The surface that this binder covers on a bacterial DNA-deoxyinosine glycosylase is the exposed edge of a β-strand, together with the loop leading into it and the helices on either side. The binder is a miniprotein of 73 residues.

Target sequence: MDATATIKRTEGFDPLMCDAPRIVILGTLPGGESLEHREYYYSNSNRIWQVLCLLTGEPMPRNYEQKKTLLAKYHIVLWDYYKSAIRPGSDDRKIKDGIPNDMVAFVRENPTIDTFAINGFGKYKKFGKRILNSISAGLTGKQIRVLRLPETSGANKNHGWGDVQNLANEWNRIFD

Starting binder: MEDYDEDIIISVTEEELEKAKKLAKNPKKLTNKELAKLFKLKGIFEKKELVAEGLEINEENKLVIFYYRELKK

Modelled complex:
Amino acid sequence: MDATATIKRTEGFDPLMCDAPRIVILGTLPGGESLEHREYYYSNSNRIWQVLCLLTGEPMPRNYEQKKTLLAKYHIVLWDYYKSAIRPGSDDRKIKDGIPNDMVAFVRENPTIDTFAINGFGKYKKFGKRILNSISAGLTGKQIRVLRLPETSGANKNHGWGDVQNLANEWNRIFD
Amino acid sequence: MEDYDEDIIISVTEEELEKAKKLAKNPKKLTNKELAKLFKLKGIFEKKELVAEGLEINEENKLVIFYYRELKK
Repeated sequence: MDATATIKRTEGFDPLMCDAPRIVILGTLPGGESLEHREYYYSNSNRIWQVLCLLTGEPMPRNYEQKKTLLAKYHIVLWDYYKSAIRPGSDDRKIKDGIPNDMVAFVRENPTIDTFAINGFGKYKKFGKRILNSISAGLTGKQIRVLRLPETSGANKNHGWGDVQNLANEWNRIFD
Repeated sequence: MEDYDEDIIISVTEEELEKAKKLAKNPKKLTNKELAKLFKLKGIFEKKELVAEGLEINEENKLVIFYYRELKK
């Protein structure tokens, strides 16, 4: 635990896969509660599960296994842009020395994917360009939509998105 | 990054690449139906009023990126 012990890197998760994936919901890096519990979108304040239930009409999942079943039914993958990064105070705005996940390989290996839903694309404008470049570099012989969606964090109350129905109206595009 | 609503990334043939390059040099406003016909686009372009506000070309990899903004009332 020598020189490397003075630099804290946050490690993200592997993609939460399903058969014949169609839609990738892409975040930045897992939040602190998600890391602690080793579950995507663990925090009760994150509205992604409410949004997905509003869009699909499915009952609200009660545990992570039911959440995974919901995602698989609709061919949704969860992942994040960064494989790892230095993130002081768990603040995505302060991410430094990020190592991105290999989006190129992922897109090539999963030909059924046709949509990337970027959870909070406009939050950090420079971040969005990096995502677009990575997805583009992996594309061969197909079409992919990249949806720029408002973040599902409970803190996001901009433009009426404190009302989960308004947030779901924006997220409905993932099923077009 | 501009405040677009969505982006469409397509792999193009050489013929389509040349069409895209002509559009980039002499931009004109095309409807979604016209763009869909030119580039064989699928999905929401048949159902939703989006306006293509820009495009980016990667000639090496034969890719075109369309930047879209939803028409709002």

All structures here are computed, and every effect on binding reflects how a predicted interface is assessed, with nothing measured.

At the start, the binder's first strand lies along the target's edge. Binder Asp5, Asp7, Ile9 and Ser11 form backbone hydrogen bonds with target Arg148, Val146, Ile144 and Lys142, respectively. Each variant changes the binder and is compared with the baseline, the best design up to that point.

The predicted affinity conferred by Ser11→Pro roughly equals that of the baseline. Serine, in the first strand, hydrogen-bonds to the backbone of target Gly141 and Lys142. Proline has neither a hydroxyl nor an amide hydrogen to donate, and simply rests against both residues, which may offset the loss. The starting design stays.

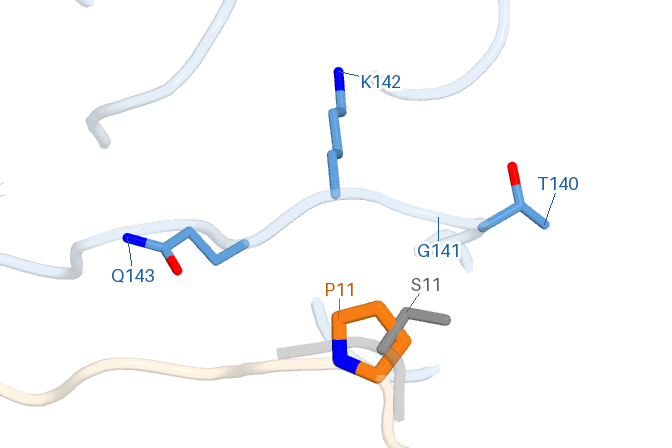
Ser11→Pro beside target Thr140, Gly141, Lys142 and Gln143, with the old side chain gray, the new one orange and the target blue. These views use one predicted model apiece and draw its polar contacts as dashes; the description keeps to bonds found in a majority of the models.

Once Asp5→Glu and Ile9→His are introduced together, binding is expected to decrease sharply, and no reliable complex emerges. Both positions pair with the target's strand, and Ile9 also nestles among target Ile135, Ser136, Leu139 and Val146. A polar imidazole plausibly suits that largely hydrophobic patch poorly, but the effects cannot be separated. Both changes are dropped.

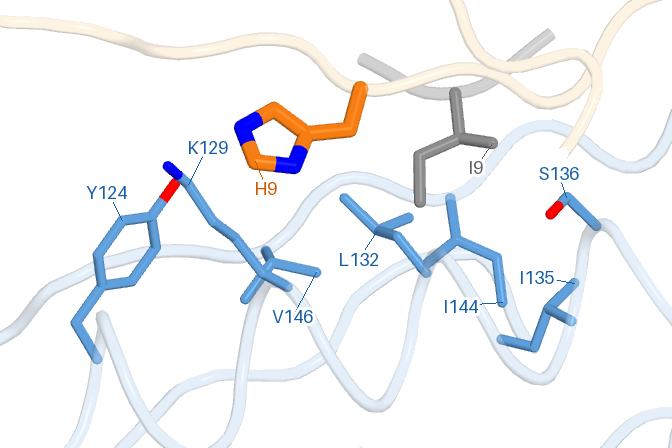
Ile9→His among target residues including Leu132, Ile135, Ser136, Ile144 and Val146.

It would seem from the prediction that Glu56→Ser leaves affinity higher. Glutamate, in the binder's second strand, forms a salt bridge with target Lys129, whereas serine makes no lasting contact. The contacts do not explain the gain, although an exposed ion pair often contributes little once the cost of displacing water is paid. Ser56 enters the baseline.

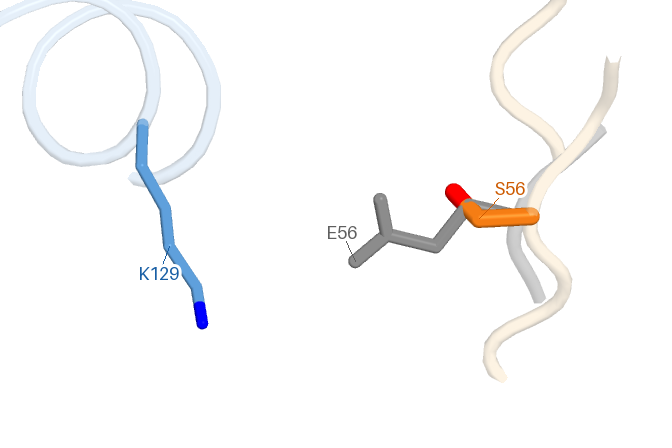
Glu56→Ser near target Lys129.

On this new baseline, Ser11→Pro is predicted to be a strongly affinity-reducing change. Serine's hydrogen bonds to target Gly141 and Lys142 are again at stake, and now the binder cannot be placed with any certainty. Since the same change is tolerated in the starting design, its cost evidently depends on the rest of the binder. Ser11 stays.

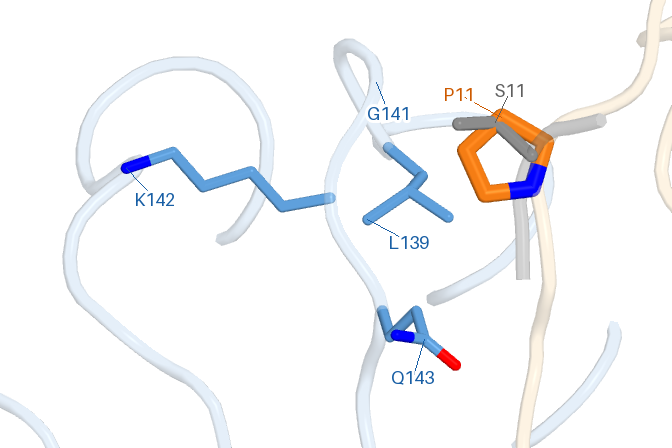
Ser11→Pro beside target Leu139, Gly141, Lys142 and Gln143.

When introduced into this binder, Asn61→Leu severely impairs predicted binding, leaving the arrangement of the complex uncertain. Asn61 sits in a loop and has no persistent contact with the target, so no lost contact accounts for this. Asparagine can adopt turn conformations that are costly for leucine, and its role may be to shape the loop. It is retained.

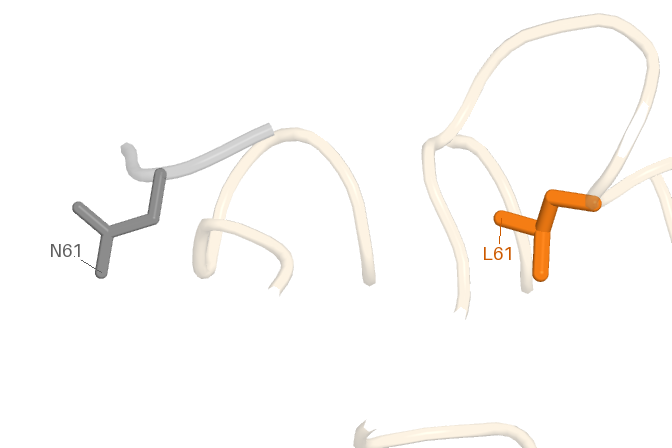
Asn61→Leu, laid onto the earlier design's pose, with no target residue close enough to be drawn.

The computed affinity conferred by Asp7→Phe far exceeds that of the baseline. Aspartate, midway along the paired strand, touches target Leu132 and forms a salt bridge with Arg148. Phenylalanine keeps the backbone hydrogen bond to target Val146 and settles against Tyr124, Leu132, Val146 and Arg148. Covering this mostly nonpolar site with a ring appears to be worth much more than the ion pair. Binder Asp5 also gains a salt bridge to target Arg173, though a few contacts elsewhere lapse. Phe7 is carried forward.

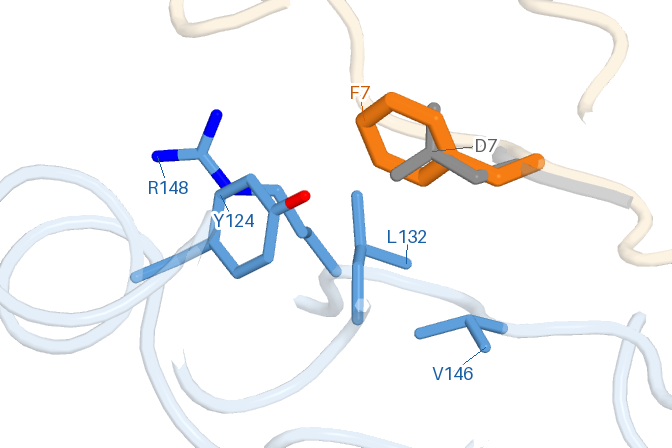
Asp7→Phe among target Tyr124, Leu132, Val146 and Arg148.

With Ile44→Glu, binding is expected to stay about level with the baseline. Isoleucine, in a binder loop, lies against target Arg145 and Asp176. Glutamate keeps only the contact with Asp176 and forms no salt bridge with the arginine, suggesting that this position contributes little. The baseline is unchanged.

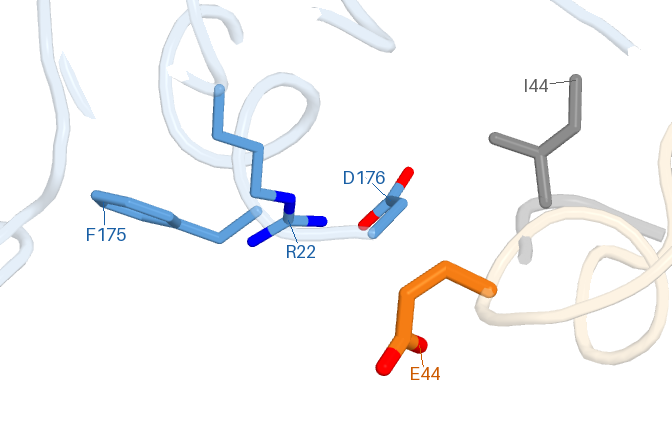
Ile44→Glu near target Arg22, Phe175 and Asp176, with the old binder laid onto the new pose.

Together, Glu2→Asp and Leu63→Val would seem to leave predicted affinity higher. Each shortens a side chain and keeps its contact: binder residue 2, near the N-terminus, hydrogen-bonds through its backbone to target Arg148, and residue 63, in the third strand, touches target Ser136. Elsewhere, binder Asn61 now meets target Ser136 and Ala137, and Ser11 regains a hydrogen bond to Gly141, while backbone bonds from binder Phe39 and Lys42 disappear. The binder may be seating itself a little differently, but neither change can be credited alone. Both join the baseline.

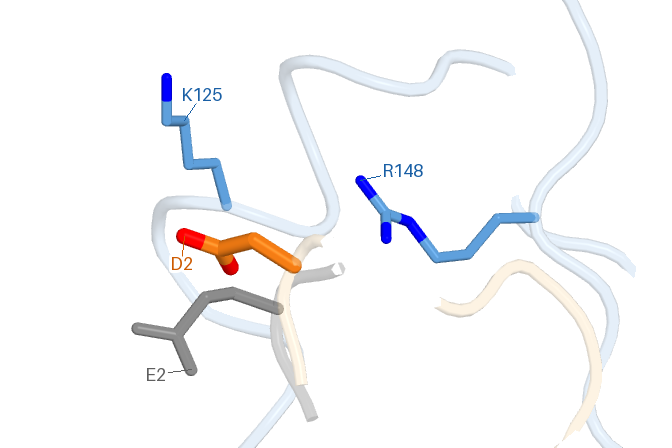
Glu2→Asp near target Lys125 and Arg148.

For the modelled complex, Ile10→His is an affinity-reducing change. Either side chain only grazes target Leu139, Lys142 and Gln143. Binder Ile9 gains contacts and Phe45 loses its contact with target Gln143, which gives no clear explanation. Isoleucine favors β-structure and may help hold the strand in shape. It stays.

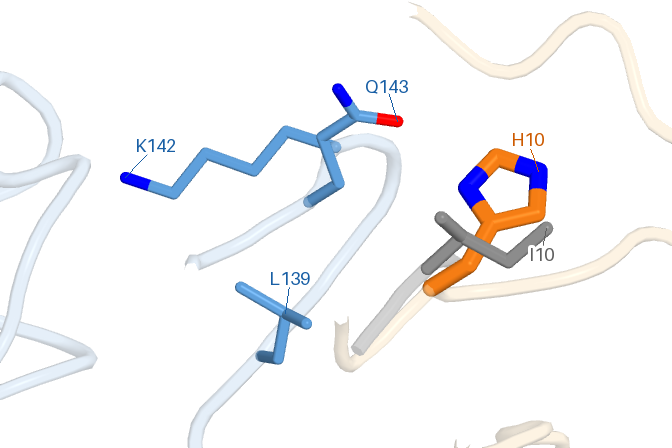
Ile10→His beside target Leu139, Lys142 and Gln143.

Introduced as a pair, Ile10→His and Glu46→Arg greatly impair predicted binding. Histidine again makes only glancing contact. Glu46, in a loop, has no regular partner, while arginine reaches target Asp176 for a salt bridge but brings its positive charge close to target Arg145 and Arg173. Binder Asp5 also loses its bridge to Arg173. Repulsion may explain why the pair fares worse than histidine alone, and neither change is kept.

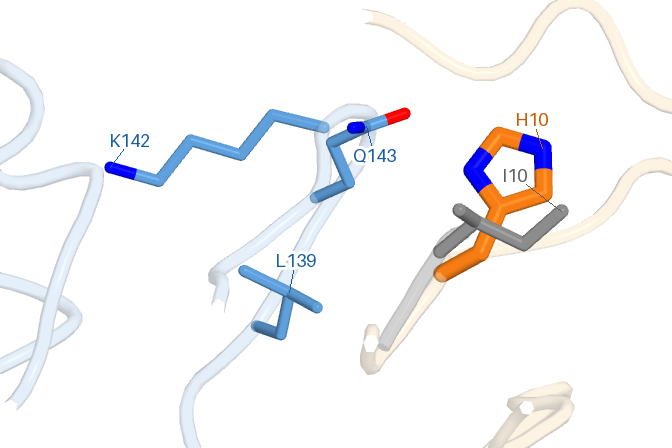
Ile10→His, from the variant that also carries Glu46→Arg, beside target Leu139, Lys142 and Gln143.

The predicted affinity conferred by Ile10→His with Ser11→Pro trails the baseline by a wide margin. Histidine now hydrogen-bonds to target Gln143, and proline lies against Leu139, Gly141, Lys142 and Gln143. Serine's hydrogen bonds are gone, however, and binder Ile44 and Phe45 lose their contacts with the target's strand. In this setting the new contacts apparently cannot make up the difference, and the pair is dropped.

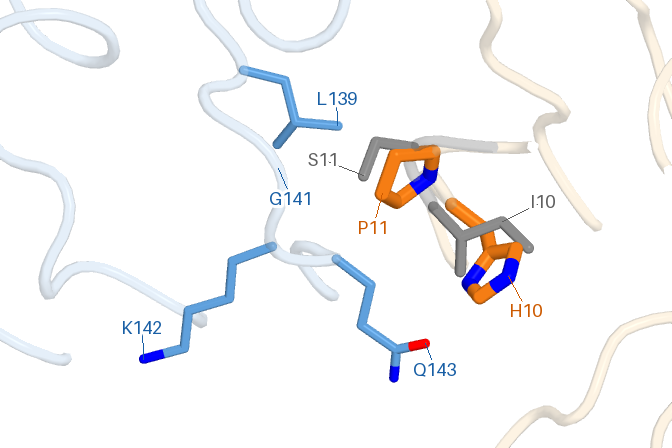
Ile10→His and Ser11→Pro beside target Leu139, Gly141, Lys142 and Gln143.

Once Ile10→His is combined with Phe45→Asp, binding is expected to fall steeply. Histidine now leans on target Gln143, which the loop residue Phe45 touches in the baseline. Aspartate instead lies near the like charge of target Asp176, and the salt bridge between binder Asp5 and target Arg173 is lost. Exchanging a ring for a repelled carboxylate probably adds to the cost of histidine. The baseline stands.

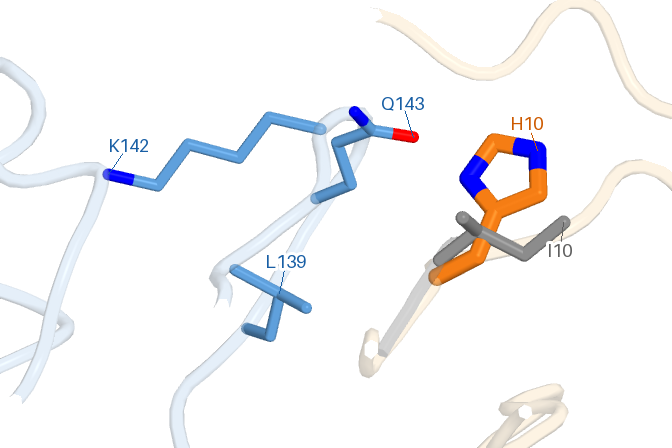
Ile10→His, from the variant that also carries Phe45→Asp, beside target Leu139, Lys142 and Gln143.

It would seem that Ile9→Trp with Asn61→Met leaves predicted affinity much lower, and the binder finds no dependable position. In the baseline, Ile9 touches target Ile135 and pairs with Ile144, while Asn61 meets Ser136 and Ala137. Tryptophan may be too bulky, or methionine may disturb the loop; this variant cannot tell which. Neither is kept.

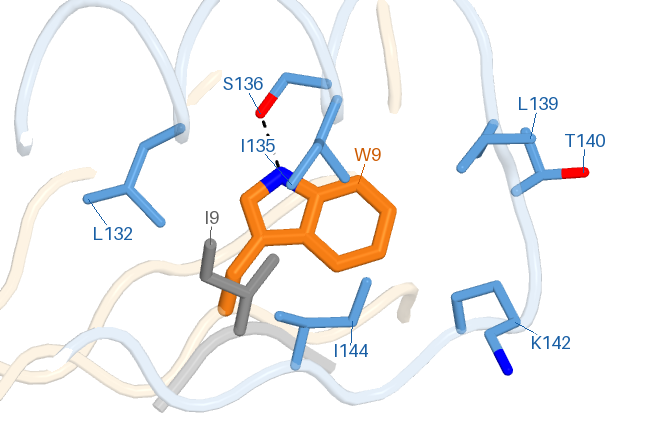
Ile9→Trp among target residues including Leu132, Ile135, Ser136, Leu139 and Ile144.

Phe7→Tyr is computed to be an affinity-reducing change. Tyrosine preserves the backbone bond and the contacts with target Leu132 and Val146, but loses those with Tyr124 and Arg148. The bridge from binder Asp5 to target Arg173 also goes. The added hydroxyl finds no hydrogen-bonding partner on the target and may displace the ring. Like the result with aspartate, this points to a preference for a nonpolar side chain, and Phe7 remains.

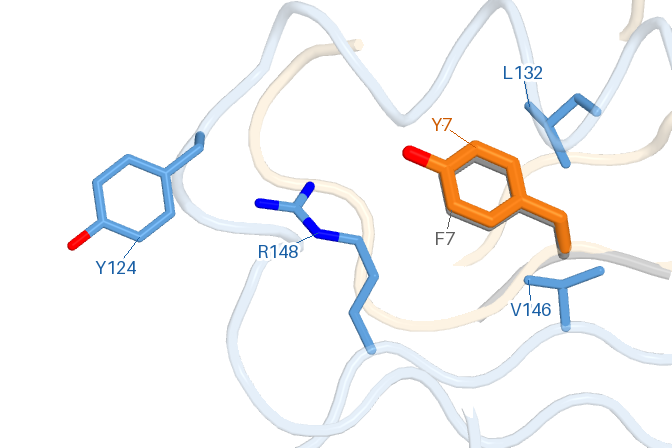
Phe7→Tyr among target Tyr124, Leu132, Val146 and Arg148.

When introduced into the baseline, Asn61→Pro impairs predicted binding. Proline still touches target Ala137 but no longer Ser136, and binder Ile8 loses its contact with target Arg145. Given that leucine also fares badly here, asparagine's polarity or its fit to the loop may matter more than any single contact. Proline is not adopted.

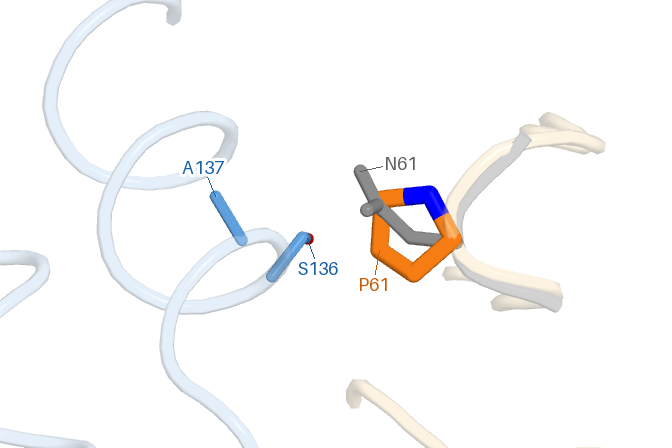
Asn61→Pro beside target Ser136 and Ala137.

The best design overall carries Glu2→Asp, Asp7→Phe, Glu56→Ser and Leu63→Val. It is predicted to bind far better than the starting design, through a confidently modelled interface.

Final binder: MDDYDEFIIISVTEEELEKAKKLAKNPKKLTNKELAKLFKLKGIFEKKELVAEGLSINEENKVVIFYYRELKK

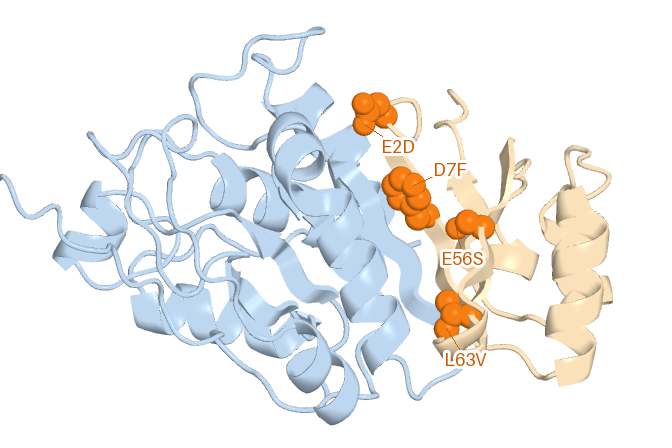
The whole final complex, with the target pale blue, the binder pale orange and the side chains that differ from the start as orange spheres.

On this target, the predictions favor a binder strand whose positions 5, 7, 9 and 11 pair with the edge running from target Lys142 to Arg148. The clearest side-chain preference is for phenylalanine at position 7, filling the site formed by target Tyr124, Leu132, Val146 and Arg148. Isoleucine remains the best-supported choice at positions 9 and 10, although position 9 is altered only alongside other changes, and serine at 11 supplies hydrogen bonds to the target's loop. Around this core, the acidic binder residues Asp5, Glu6 and Glu16 meet target Arg173, Arg145 and Lys142, while Asn61 and Val63 lie against the helix bearing Ser136. Position 56 does better with serine than with a salt bridge to target Lys129.

The predictions disfavor charge or a hydroxyl at position 7, histidine at 10, leucine or proline at 61 and, beyond the starting design, proline at 11. Less directly, they warn against arginine at 46, near target Arg145 and Arg173, and aspartate at 45, near target Asp176.